Editing a Nanobody Against a Burkholderiaceae Outer Membrane Protein

The target is an outer membrane protein from Burkholderiaceae that contains a beta-barrel domain. The site combines several strands with their neighboring loops, and the binder is a 125-residue nanobody. All structures and binding effects described here are computed predictions, not laboratory measurements.

Target sequence: MRVRLLTVAIWLASNCVYAQEIATTPERTTADAPPPAWSFLATGFWNMPRQEGSYGSGIFAADHGQLHLEARVNYEAIHAQSGFVGWSFSGGETFQYKVTPIVGFVAGSAHGPIAGMEASLAVGKFDYYIEAEYLPGTGTTTPYTYAWNELAYRPVPWLRFGFVAQRTRIYGGEREFQRGGLLQLTFGKVTGSVYWFNPKSQEQVVIAALTVAF

Starting nanobody sequence: DVQLVESGGGLVQPGGSLRLSCAASGRTFSNYVMGWFRQAPGKEREFVVAISRNDLTEDAVSLEGRFTISRDNAKNTVYLQINSLRPEDTAVYYCASTLDVFNPYWGTPNYYNYWGQGTLVTVSS

Residues are numbered sequentially along each chain, without an antibody numbering scheme. At the start, the nanobody's CDR2 and CDR3 loops make most of the contacts, meeting target residues that include Gln96 to Lys98, Ser120 to Ala122, Pro157 and Thr191. Each variant is compared with the parent, meaning the best design so far.

Q: What does Val101Trp in CDR3 do?

A: It gives a poorer predicted binder. Valine rests against target Gln96, and tryptophan keeps that contact and adds a hydrogen bond. However, binder Arg53 loses its own hydrogen bond to Gln96, and binder Phe102 loses touch with target Lys98. The bulky ring seems to gain its bond at its neighbors' expense.

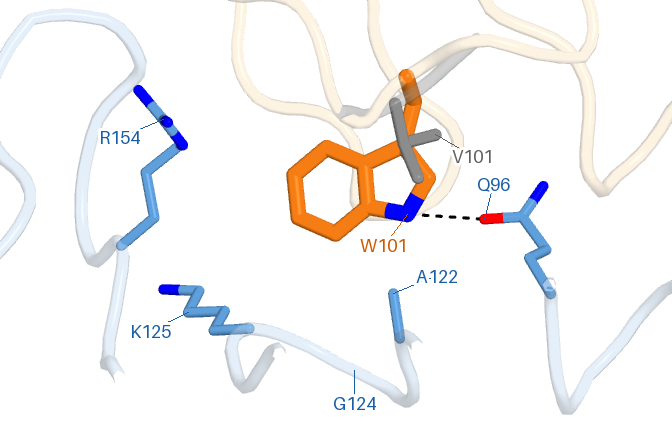
Val101Trp near target Gln96, Ala122 and Arg154, with the old side chain in gray, the new one in orange and target residues in blue. Only one of the repeated predictions is pictured each time, with dashes for its possible hydrogen bonds; the text follows the consensus of the predictions, so the two can differ.

Q: How does Tyr111Asp in CDR3 fare?

A: The edit is computed to be strongly unfavorable. Tyrosine only grazes target Ser39, Phe40, Leu41 and Ala213, yet with aspartate the model cannot place the nanobody reliably. A short, charged side chain may be costly beside this largely nonpolar patch.

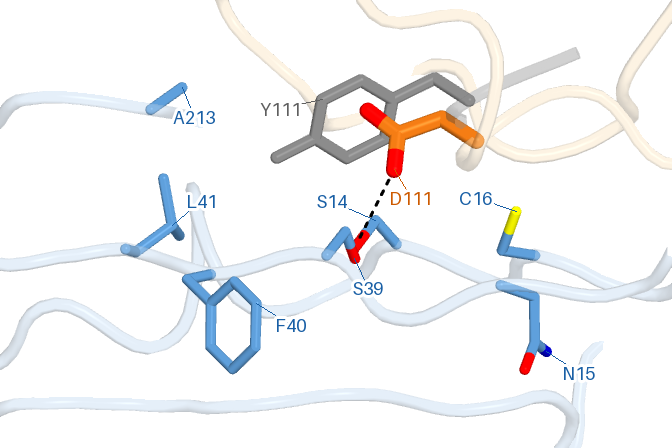
Tyr111Asp with target Ser39, Phe40, Leu41 and Ala213.

Q: What is the effect of Val101Leu?

A: This variant is a poorer predicted binder. Valine's contact with target Gln96 gives way to an uncertain binding arrangement, so no new contacts can be read. Since both larger replacements do worse, the position probably suits a compact side chain.

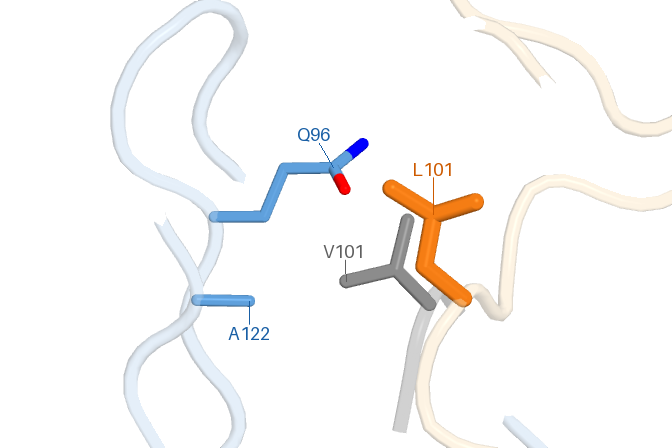
Val101Leu with target Gln96 and Ala122.

Q: What happens with Asp100Leu and Tyr111Ile together in CDR3?

A: The pair makes a much poorer predicted binder. In the parent, Asp100 only brushes target Tyr18, and Tyr111 lies lightly against the patch around target Phe40. Both edits replace polar groups with hydrocarbon, and no dependable complex emerges. The loss cannot be assigned to either edit alone.

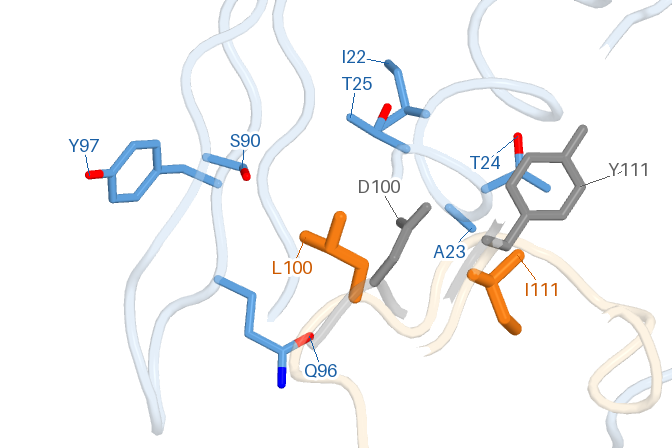
The Asp100Leu and Tyr111Ile variant, with target residues including Ser90, Gln96 and Tyr97.

Q: What does Gly107Gln in CDR3 do?

A: It yields a better predicted binder, which becomes the parent. Neither glycine nor glutamine holds a steady contact with the target here, but the nanobody shifts and its CDR1 residue Asn31 gains contact with target Gln96. Replacing a flexible glycine may restrict the loop's shape helpfully, although the contacts do not establish this.

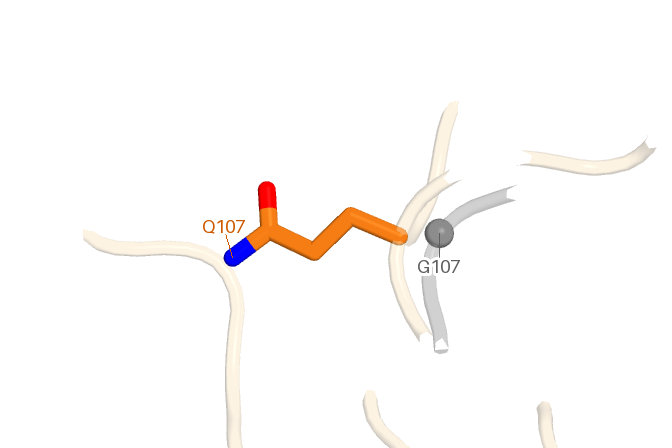
Gly107Gln, with no target residue close enough to be drawn.

Q: How does Arg53Trp in CDR2 fare?

A: The edit is computed to be favorable and is carried forward. Arginine hydrogen bonds to target Gln96 and the backbone of target Gly124, whereas tryptophan lies against Gln96, Ala122 and Val123. As the nanobody shifts, its Leu56 reaches target Arg154 and its Asp100 reaches target Lys98, while its Asn31 leaves Gln96. A broad ring on this partly nonpolar surface appears to be worth more than the lost hydrogen bonds.

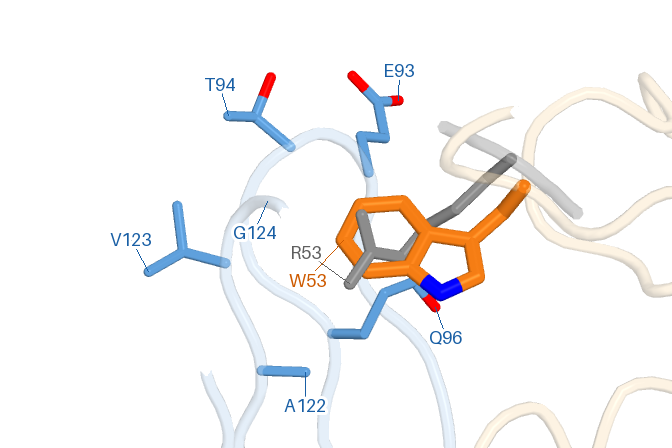
Arg53Trp with target Gln96, Ala122, Val123 and Gly124.

Q: What is the effect of Phe102Leu in CDR3?

A: The result is a much poorer predicted binder. Phenylalanine spans target Gln96 to Lys98 and Ser120 to Ala122, while leucine meets only Ser120 and Asp127. The nanobody moves, its Trp53 loses target Ala122 and Val123, and its Asp100 loses target Lys98. Being hydrophobic is apparently not enough here, and the flat ring may brace the surrounding interface.

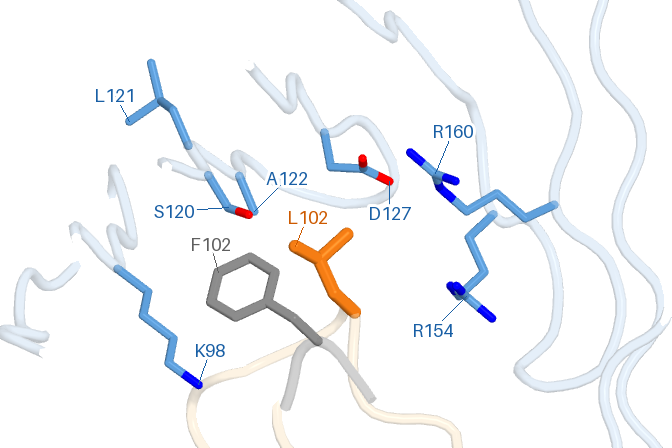
Phe102Leu with target Lys98, Ser120, Leu121, Ala122 and Asp127.

Q: What happens with Thr57Ser in CDR2?

A: Predicted binding is essentially unchanged, and the parent stays. Both side chains make only glancing contact with target Pro157, so threonine's extra methyl group seems to contribute little.

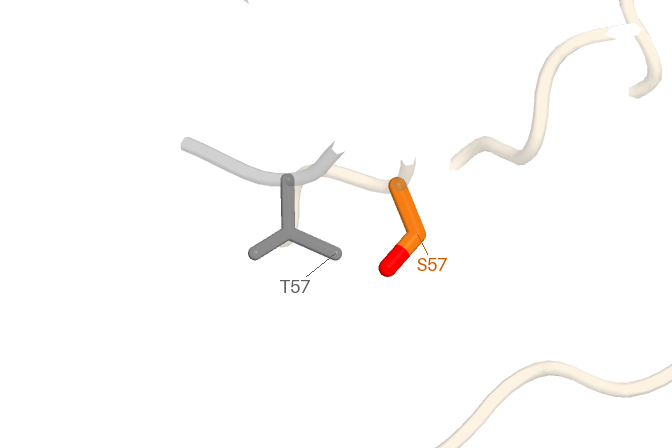
Thr57Ser, with no target residue near enough to show.

Q: What does Phe102Asn do?

A: It is computed to be unfavorable. Asparagine gives up the ring's broad contact across the strands, instead touching target Asp127 and hydrogen bonding to target Arg154. In the shifted complex, binder Asn31 and Arg45 gain contacts, but binder Trp53 again loses target Ala122 and Val123, and binder Leu56 loses Arg154. The new polar bond may explain why the loss is smaller than with leucine, but it does not appear to replace the ring.

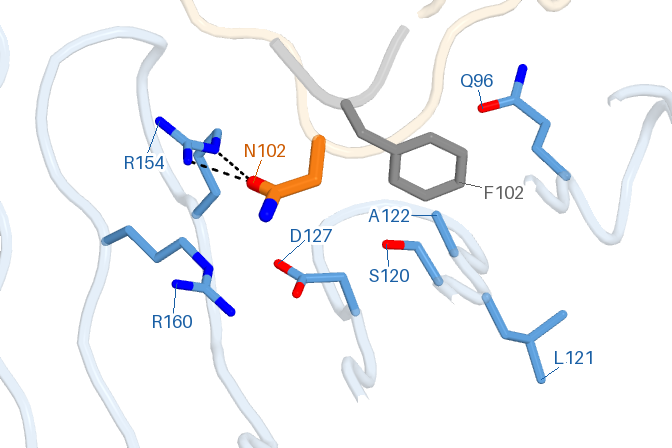
Phe102Asn with target Ser120, Ala122, Asp127 and Arg154.

Q: How does Thr108Val in CDR3 fare?

A: This variant is a better predicted binder and becomes the parent. Threonine scarcely reaches target Lys189, whereas valine settles against both Lys189 and target Phe214. Swapping a hydroxyl for a methyl keeps the shape and probably suits lysine's hydrocarbon stretch and the nonpolar phenylalanine.

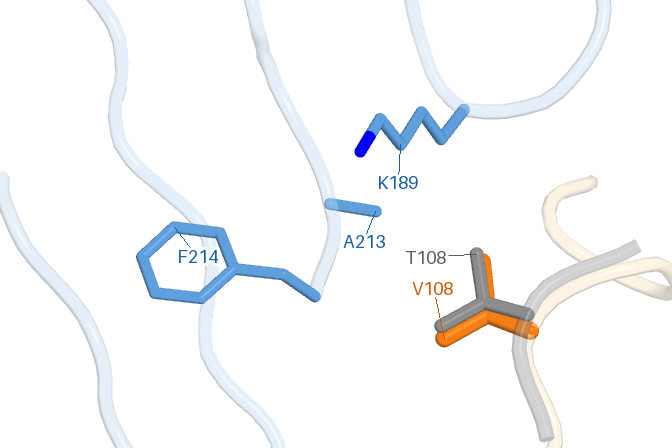
Thr108Val with target Lys189, Ala213 and Phe214.

Q: What happens with Phe102Tyr and Tyr105Asn together in CDR3?

A: Together they are computed to be strongly unfavorable. In the parent, Phe102 covers its strand patch, while Tyr105 contacts target Leu41, Thr186, Lys189 and Ala213 and hydrogen bonds to target Thr191. The variant has no trustworthy modelled placement. The added hydroxyl at 102, the lost ring at 105, or both could be responsible.

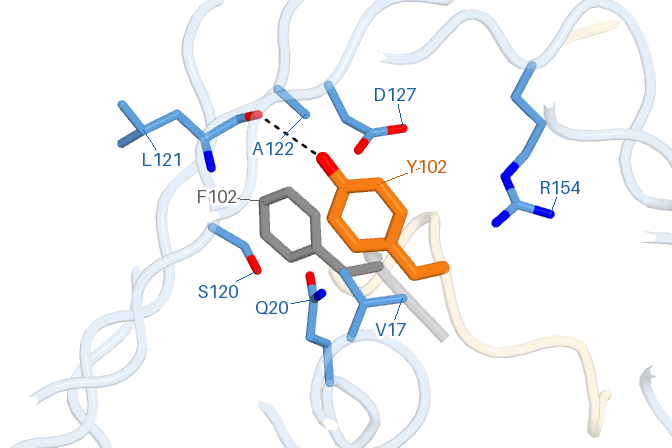
Phe102Tyr with target Ser120, Leu121, Ala122, Asp127 and Arg154.

Q: What is the effect of Trp53Lys?

A: Lysine makes a poorer predicted binder. Tryptophan's contact with target Gln96 and Ala122 to Gly124 is replaced by a hydrogen bond to the backbone of target Glu93. The nanobody shifts, and its Tyr111 loses target Leu41. Like the original arginine, a flexible, positively charged chain seems to cover this surface less well than a ring.

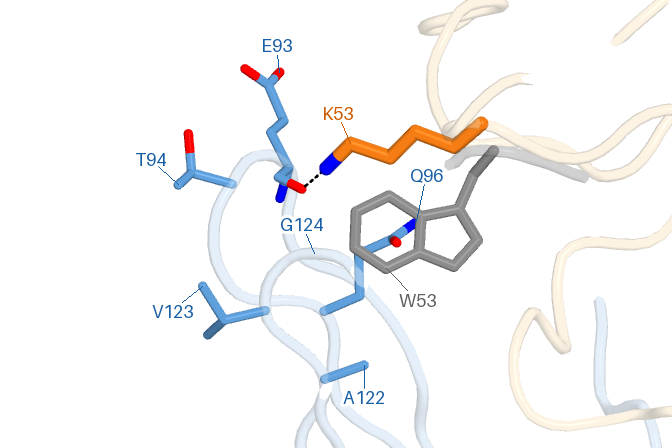
Trp53Lys with target Glu93, Gln96, Ala122, Val123 and Gly124.

Q: What do Tyr111Gln and Asn113Asp in CDR3 do together?

A: The pair is computed to be favorable, and both edits are kept. By now Tyr111 touches target Ser39, Leu41 and Ala213 and hydrogen bonds to the backbone of target Phe40. Glutamine gives up the ring contacts but bonds to the backbones of both Phe40 and target Phe214. Asn113 skims target Pro34 and Pro36, while aspartate has no lasting contact.

Elsewhere, binder Phe102 gains target Asp127 and binder Val108 gains target Ala213, although binder Asn110 loses target Trp38 and Ser39. A long, neutral amide may bridge backbone groups in a way that aspartate and isoleucine at 111 cannot, but neither edit is tested alone.

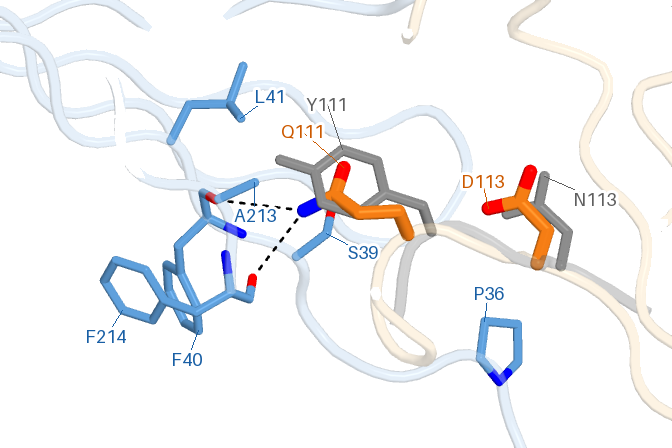
Tyr111Gln and Asn113Asp with target Pro36, Phe40, Leu41 and Phe214.

Q: How does Trp53His fare?

A: It is computed to be about neutral, so tryptophan stays. Histidine keeps contact with target Gln96 and hydrogen bonds to the backbone of target Gly124, but gives up Thr94, Ala122 and Val123. Binder Asn31 gains target Glu93, and binder Asn54 gains contact with Gly124 and target Lys125. These additions plausibly offset the smaller ring.

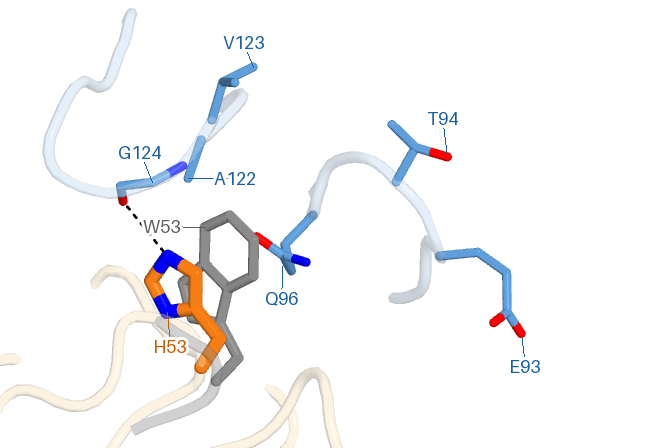
Trp53His with target Thr94, Gln96, Ala122, Val123 and Gly124.

Q: What happens with Leu99Tyr in CDR3?

A: The variant is neither a better nor a poorer predicted binder, and leucine stays. Leucine sits against target Ser90, which tyrosine only brushes, and binder Phe102 loses target Asp127. These contacts seem to matter little.

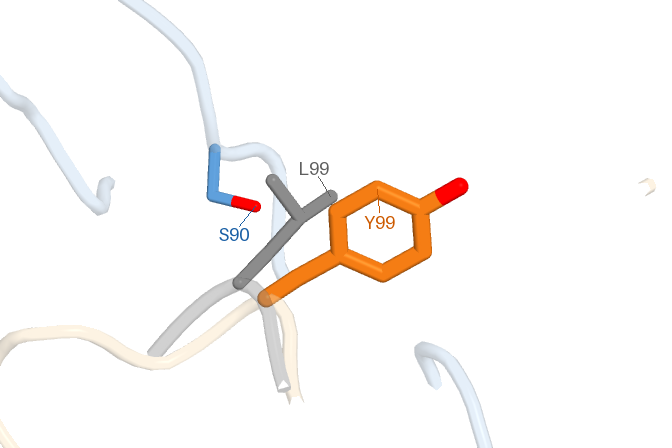
Leu99Tyr with target Ser90.

Q: What does Asn54Ser in CDR2 do?

A: The edit is computed to be unfavorable. Asparagine hydrogen bonds to the backbone of target Gly124, and the shorter serine hardly reaches that residue. Binder Asn31 gains contact with target Gln96, which apparently does not make up for the lost bond.

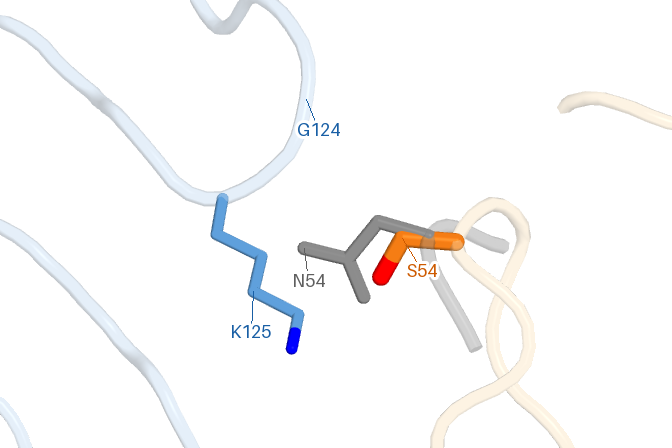
Asn54Ser with target Gly124 and Lys125.

The best design overall carries Arg53Trp, Gly107Gln, Thr108Val, Tyr111Gln and Asn113Asp. It is a far better predicted binder than the starting nanobody, and its interface is modelled with confidence. In this complex, binder Asp100 forms a salt bridge with target Lys98, and binder Gln107 touches target Gly188.

Final nanobody sequence: DVQLVESGGGLVQPGGSLRLSCAASGRTFSNYVMGWFRQAPGKEREFVVAISWNDLTEDAVSLEGRFTISRDNAKNTVYLQINSLRPEDTAVYYCASTLDVFNPYWQVPNQYDYWGQGTLVTVSS

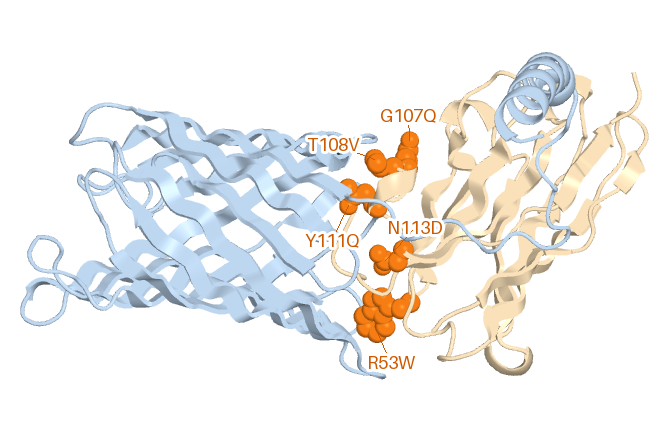
The whole final complex, with the target in pale blue, the binder in pale orange and side chains that differ from the start as orange spheres.

Against this target, the predictions favor phenylalanine at binder position 102, lying across target Gln96 to Lys98 and Ser120 to Ala122, with a compact valine at 101. They favor a ring at 53, either tryptophan or histidine, and asparagine at 54 to reach the backbone of target Gly124. At the other end of the site, they favor a small nonpolar residue at 108 against target Lys189 and Phe214, and glutamine in place of glycine at 107.

Glutamine at 111, bonding to the target backbone, is supported only in combination with Asp113. Binder Tyr105 and Asp100 make well-matched contacts and appear worth keeping, though neither is edited alone. Positions 57 and 99 tolerate the replacements tried. The predictions argue against enlarging 101, removing the ring at 102, shortening 54, and placing a long positive side chain at 53 or aspartate at 111.